# Designing a minibinder around a loop tyrosine of a DUF1643 protein

A tyrosine in a surface loop is the landmark of this site on a DUF1643 domain-containing protein from Opitutaceae. The starting design, an 85-residue minibinder, meets it with its second and third helices. All structures and binding outcomes here are computational estimates, and none has been measured.

Target sequence: MENPCTFSPDRRHRYSLVHRWNPLFGDRLILWIGLNPSTADEQQLDPTLTRIRSFSQREGFDGFWMANLFALRTPYPKEMMADPDPVGPGNDASLLEAADRCERIVAAWGAGGDFQGRATAVAKLFAGRELWCLGTTQDGQPRHPLYVAAKAPLVRWLSPLQVQP

Starting binder sequence: MKLNKDESMAVAELAVEEIGLTEEQFSEDQQEEMFEDGRDEDGFISLETFKEAFKNKLEALYDGDDEKLDEAVEILEKVIDFVGQ

Structure prediction before any mutation:
Amino acid sequence: MENPCTFSPDRRHRYSLVHRWNPLFGDRLILWIGLNPSTADEQQLDPTLTRIRSFSQREGFDGFWMANLFALRTPYPKEMMADPDPVGPGNDASLLEAADRCERIVAAWGAGGDFQGRATAVAKLFAGRELWCLGTTQDGQPRHPLYVAAKAPLVRWLSPLQVQP
Amino acid sequence: MKLNKDESMAVAELAVEEIGLTEEQFSEDQQEEMFEDGRDEDGFISLETFKEAFKNKLEALYDGDDEKLDEAVEILEKVIDFVGQ
């Protein structure tokens, strides 16, 4: 089953991956924002997206839209942190499009999201929008789906990152 | 019992080796990510939180394969019991 993706021309950045399991009967999408894309592509999901699919199905959605704080494709966050352009020039526009196309926005980038102030920048980009999460780390970042129990609830995330001083 | 980052990485490496996970399945970077996701304000992760997070990762890896999951969890629990003595 194919997963429509948007890549940069050299495919070093993946801005979006959309996965649907109920296309004949519904089109309700949920947006998940992770840290950065790993190995999933048009042909396959990875373990993170498999977990995200389960959470999304539990909540009654018909598919998910996967986006990230950084669009650089690597399974290694430290490689992402060393790259000169981990965000990708099309990423903010893609994030805004995803937010307009999805009923719910879930922040799920983990403790590493404060790198280069990116979590703050994206939270501000989504000012006025309702955000959700699977819980927060000690420092208030939204938890990564791989490390959260399958029955953990989605909760409103009243992020301090969206509130200006 | 609580683990600092270096101890958490060492226990994770032991569990990965005993279960037989490859680098692609659970990299050193992901082991660090797991620690950072679960640590407290003082920089420690409890063995209970460590075990729960590792188990959740295994559930994602072995989705749909309950036999492999049960085997991996049993090994994880033995590693945790060994470390907790």

The tyrosine is target Y147, contacted by binder Q30, E33, M34, D37 and N56. Nearby, the target presents the basic residues R51, R53, K78 and R143, along with Q138 and the acidic D139. Every change below is made in the binder, and each variant is built on and compared with the reference, the best design up to that point.

## D37→A

Binder D37, in helix 2, lies against target R143 and Y147, forms a salt bridge with R143 and hydrogen-bonds to the backbone of H144. For the D37→A variant, predicted affinity for the target falls sharply relative to the reference. No reliable bound arrangement emerges. A methyl group can make neither the salt bridge nor the hydrogen bond, which probably explains the loss.

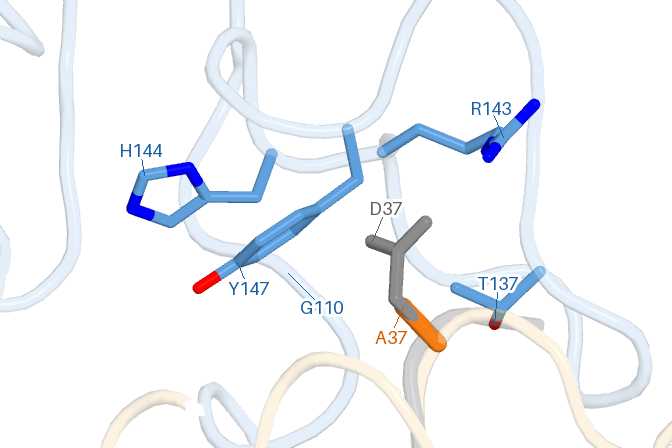
D37→A is laid onto the reference pose near target R143, H144 and Y147, with the old side chain in gray, the new one in orange and target residues in blue. In every panel, a dashed line is a polar contact in that particular model; the text counts only contacts that most of the models share.

## D37→Y

The same aspartate, with its links to target R143 and H144, now becomes a tyrosine. The D37→Y variant is predicted to show much weaker binding than the reference. Its placement on the target is uncertain. Tyrosine can hydrogen-bond, but it lacks the charge, and its ring is probably too large for a spot so close to the target backbone.

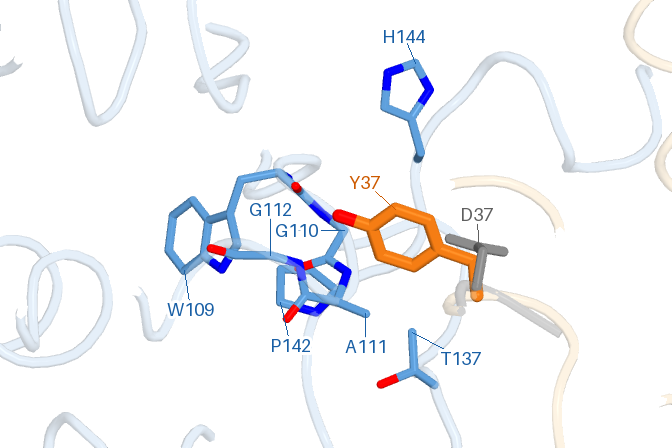
D37→Y is superimposed on the reference pose, with target W109, G110, A111, T137 and H144 among the residues drawn.

## L61→I

Binder L61, in helix 3, rests against target P47. With L61→I, the binder likely ranks below the reference, and the model cannot place it with confidence. Isoleucine is just as hydrophobic but branches next to the backbone, so it may suit the helix less well or meet the proline at a poorer angle.

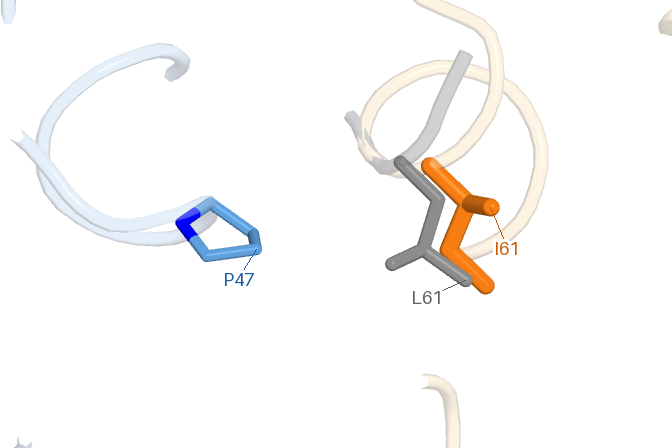
L61→I is shown with target P47.

## E23→Y + D29→E

Binder E23 sits in a loop and only grazes target Y76, while D29 in helix 2 lies against P77 and forms a salt bridge with K78. For the E23→Y + D29→E variant, computed affinity drops far below that of the reference. There is no dependable model of the complex. A longer acid could misalign the salt bridge, or the new ring could disturb the binder loop, but the two effects cannot be separated.

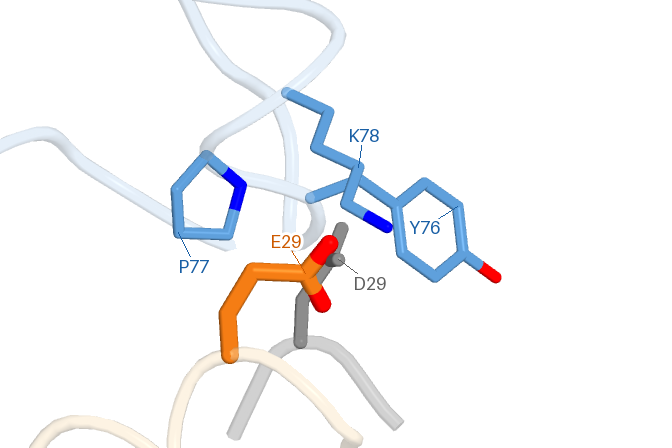
D29→E is shown with target Y76, P77 and K78.

## E41→Q + E52→V

Binder E41, in a loop, leans on target Q138, and E52 in helix 3 brushes A149. The E41→Q + E52→V variant is expected to bind much more weakly than the reference. The prediction settles on no clear binding mode. Such modest original contacts do little to explain this. Valine is a poor helix former and might unsettle helix 3, although neither change is tested alone.

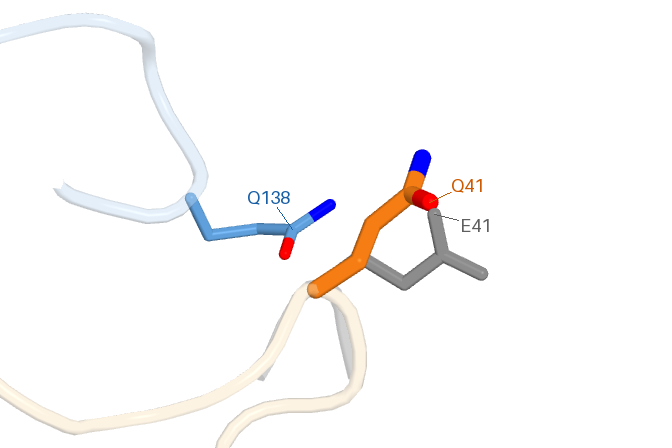
E41→Q is shown with target Q138.

## E59→Q

Binder E59, in helix 3, forms a salt bridge with target R51. With E59→Q, the binder likely ranks far below the reference, and its docking becomes uncertain. Glutamine keeps nearly the same shape while giving up the charge, which suggests that the attraction to the arginine is what matters.

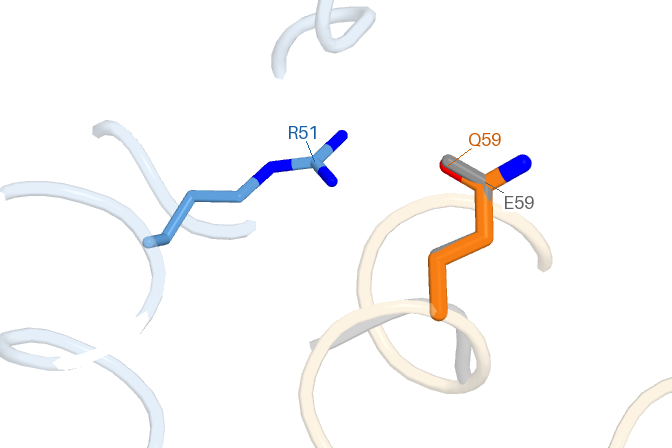
E59→Q is overlaid on the reference pose beside target R51.

## Q30→N

Binder Q30, in helix 2, makes a hydrogen bond to target Y147 that involves the backbone. For the Q30→N variant, predicted affinity rises relative to the reference. N30 keeps that bond, while binder E33 stops packing against target H144. The contacts offer no clear reason for the gain, though a shorter amide may fit more easily beside the tyrosine. This variant becomes the reference.

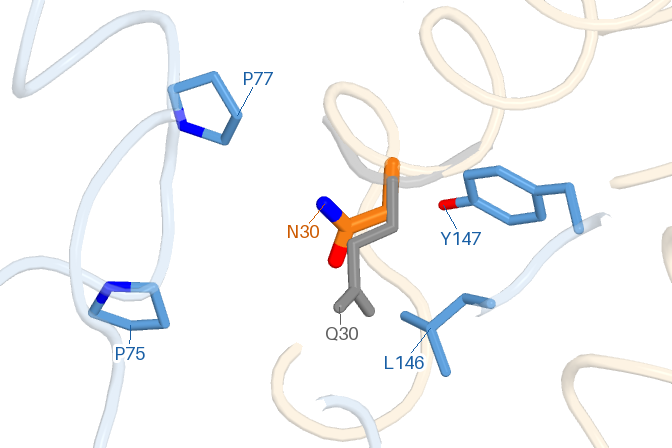
Q30→N is shown with target P75, P77, L146 and Y147.

## D40→S + N56→Q

Binder D40, in a loop, makes only glancing contact with target Q138. In the current reference, N56 in helix 3 hydrogen-bonds to target R51 and the Y147 backbone, and nestles against Y147 and V148. The D40→S + N56→Q variant is expected to show much weaker binding than the reference. No trustworthy complex is obtained. Lengthening N56 could pull its amide out of register with both partners, but the lost charge at position 40 may also contribute.

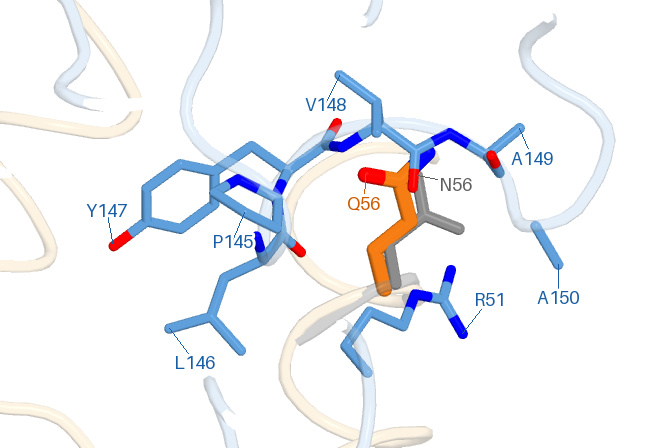
N56→Q is laid onto the reference pose, with target R51, Y147 and V148 among the surrounding residues.

## E36→Y + K57→D

Binder E36, in helix 2, just reaches target A111. K57, in helix 3, lies against target L146 and Y147 and shares a backbone-to-backbone hydrogen bond with L146. With E36→Y + K57→D, the binder likely ranks far below the reference. Its position on the target is unresolved. Aspartate is unfavorable both within a helix and against nonpolar side chains, yet the added bulk at position 36 could equally be responsible.

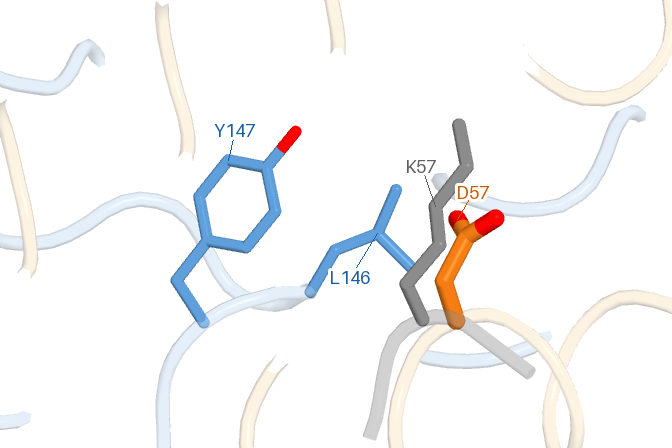
K57→D is shown with target L146 and Y147.

## L61→V

In the current reference, binder L61 is only lightly in touch with target P47. For the L61→V variant, modelled affinity falls relative to the reference. V61 makes no consistent contact with the target. Valine and isoleucine both branch next to the backbone and both lose ground here, so leucine may serve the shape of helix 3 as much as the contact itself.

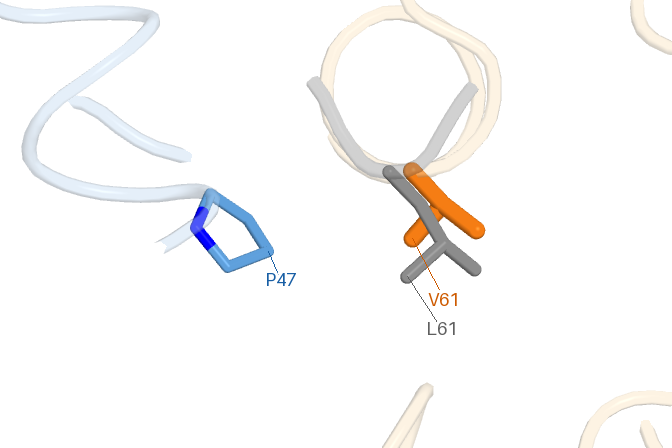
L61→V is shown with target P47.

## E59→Q in the N30 background

Binder E59 still pairs with target R51 in the reference that carries N30. The E59→Q variant is predicted to bind far more weakly than this reference. Once more, no convincing bound arrangement appears. The same result in both backgrounds strengthens the inference that a neutral amide cannot replace this salt bridge.

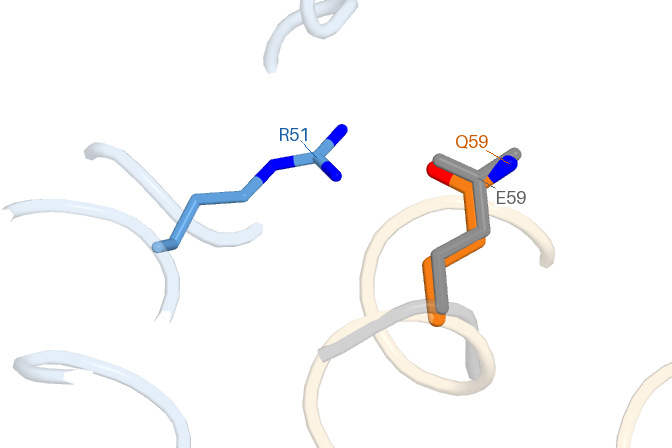
E59→Q is superimposed on the reference pose next to target R51.

## M34→F

Binder M34, in helix 2, presses against target Y147. With M34→F, the binder likely ranks far below the reference, and the model finds no secure placement for it. Aromatic rings often pack well together, but methionine can bend to fill a narrow space. A rigid phenyl ring may crowd the tyrosine or the binder's own neighboring side chains.

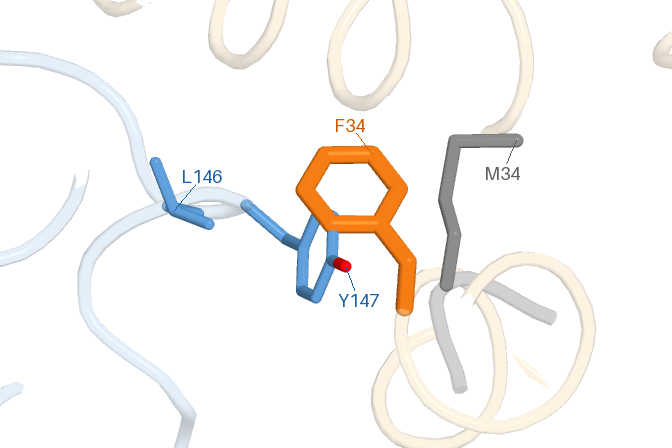
M34→F is overlaid on the reference pose with target L146 and Y147.

## D37→E

Binder D37 retains its salt bridge with target R143, its hydrogen bond to the H144 backbone and its packing against R143 and Y147. For the D37→E variant, computed affinity falls steeply relative to the reference.

E37 lies against target G110, H144 and Y147 and hydrogen-bonds to the backbones of A111 and H144. The R143 salt bridge is gone, however, and binder A60 loses contact with target P47. The longer side chain apparently carries its charge past the arginine. Taken with alanine and tyrosine, this suggests that the position needs both the charge and the short reach of aspartate.

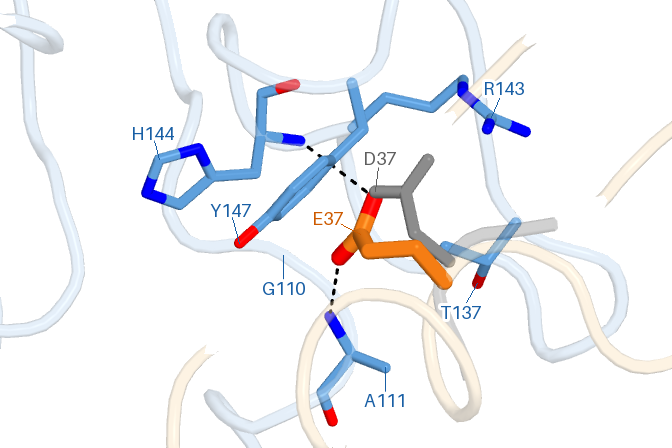
D37→E is shown with target G110, A111, R143, H144 and Y147.

## E41→K

Binder E41 rests on target Q138, next to the acidic D139. The E41→K variant is predicted to show stronger binding than the reference. K41 keeps the Q138 contact, and binder A53 now packs against target Y147. A positive charge may be more comfortable near D139, although no new salt bridge appears. The earlier E41→Q also removed the negative charge, but its pairing with E52→V prevents a clean comparison. The reference now carries N30 and K41.

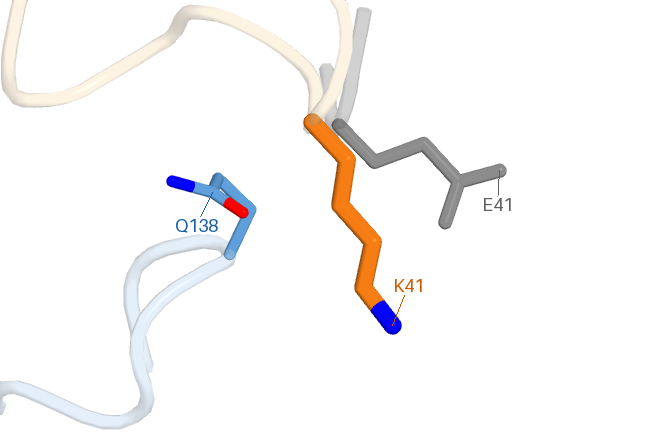
E41→K is shown with target Q138.

## K57→A + D63→E

In this reference, binder K57 lies against target L146 and shares a backbone hydrogen bond with it. D63, in the loop after helix 3, touches target T50 and forms a salt bridge with R53. With K57→A + D63→E, the binder likely ranks far above the reference.

A57 preserves the backbone bond and packs against both L146 and Y147, while E63 keeps the T50 and R53 contacts. Binder F26 now meets target Y147, and E33 packs against and hydrogen-bonds to H144. Meanwhile, binder S27 leaves target Y76, and D29 and E32 lose their contacts with K78.

The binder seems to settle around the tyrosine at the expense of its edge contacts. Alanine is small, uncharged and helix-friendly, unlike the aspartate tried there earlier, and glutamate may reach R53 more easily. Neither change can be credited alone, and both pass into the reference.

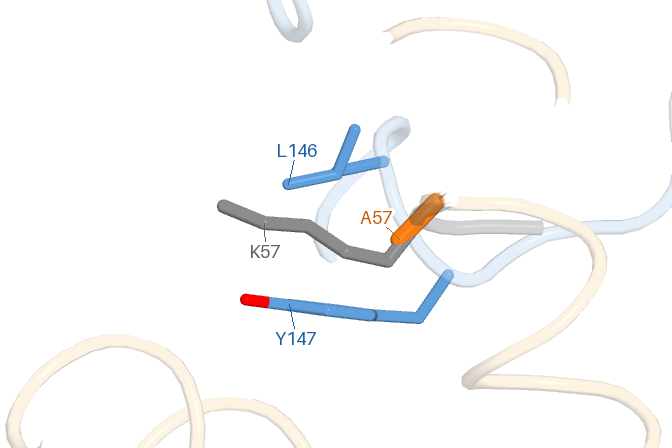
K57→A is shown with target L146 and Y147.

## N30→W + E36→L

Binder N30 makes the backbone hydrogen bond with target Y147, and E36 skims A111. For the N30→W + E36→L variant, predicted affinity drops far below that of the reference. W30 keeps the bond and reaches target P47, and L36 remains marginal at A111, but binder F26 loses its contact with Y147. The large indole may disrupt packing around the tyrosine. However, both variants that replace E36 fare badly, so that change may share the blame.

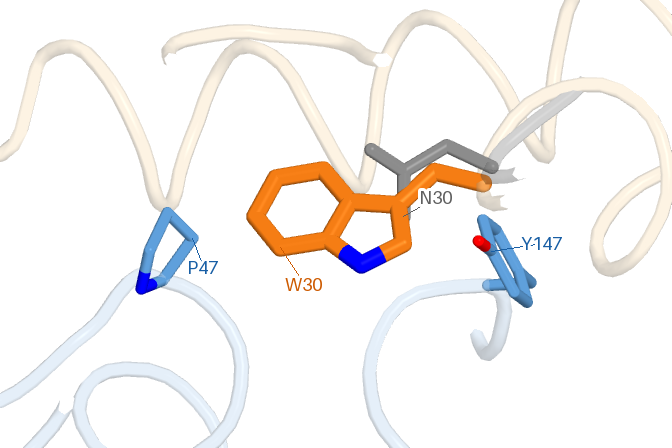
N30→W is shown with target P47 and Y147.

## D40→A

Binder D40 sits at the fringe of the interface, scarcely reaching target Q138. The D40→A variant is expected to bind more weakly than the reference. A40 is equally peripheral, while binder A60 loses contact with target R51. The local contacts do not explain the decline. Aspartate may help shape the binder loop, which would also fit the result for the variant containing D40→S.

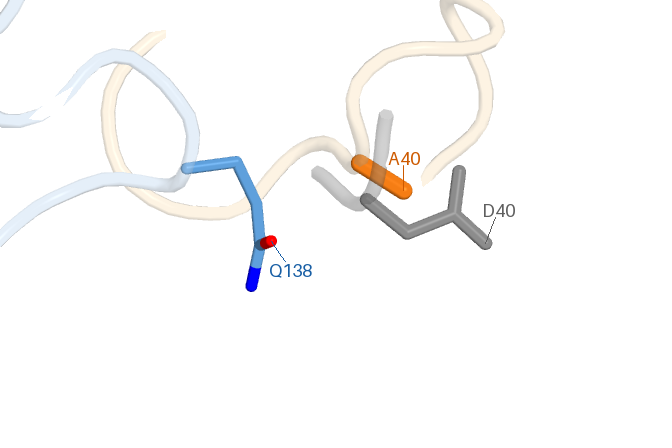
D40→A is shown with target Q138.

## E33→F

Binder E33, in helix 2, packs against and hydrogen-bonds to both target H144 and Y147. With E33→F, the binder likely ranks far below the reference, and no reliable complex is predicted. Phenylalanine cannot replace those hydrogen bonds, and it probably crowds the two rings while leaving their polar groups without a partner.

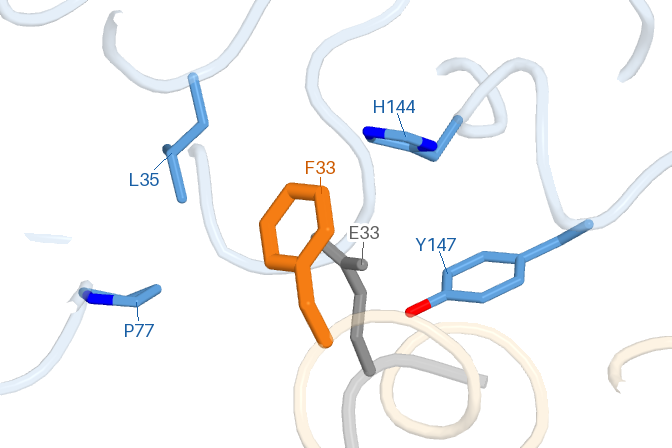
E33→F is shown with target L35, P77, H144 and Y147.

## What this target wants from a binder

The best design overall carries Q30→N + E41→K + K57→A + D63→E. It is predicted to bind far better than the starting design, and its interface is modelled with confidence.

Final binder sequence: MKLNKDESMAVAELAVEEIGLTEEQFSEDNQEEMFEDGRDKDGFISLETFKEAFKNALEALYEGDDEKLDEAVEILEKVIDFVGQ

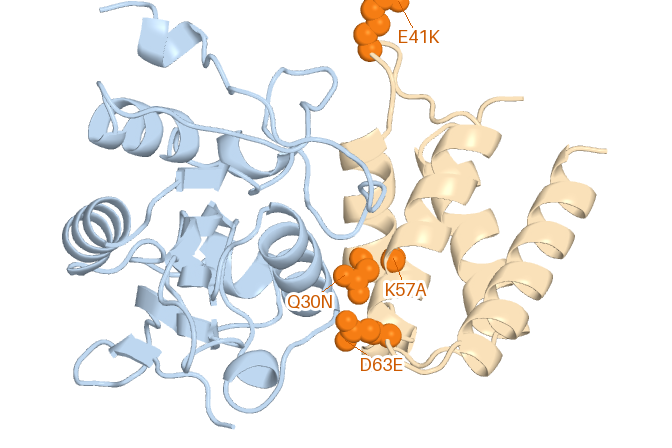
The whole final complex shows the target in pale blue, the binder in pale orange and the side chains that differ from the start as orange spheres.

The predictions favor a close enclosure of target Y147, built from binder F26, N30, E33, M34, A53, N56 and A57 together with D37. They favor a short amide at position 30, a hydrogen-bonding glutamate at 33 and a flexible methionine at 34. Asparagine at 56 and alanine at 57 hold the target loop's backbone, though the evidence for those side chains comes from paired changes.

Around this center, the predictions favor acids facing the target's arginines: binder D37 with R143, E59 with R51 and E63 with R53. Length appears critical at 37, and charge at 59. On the side of target Q138 and D139, they favor lysine at binder position 41, near the salt bridge from binder R39 to D139. D40 and L61 also appear worth keeping despite their slight contact with the target.

The predictions disfavor neutralizing the acids at 37 and 59, branching next to the backbone at 61, and adding aromatic bulk at 33, 34 or 37. Here, extra contacts seem to be a poor trade for a well-placed salt bridge or a snug fit around the tyrosine.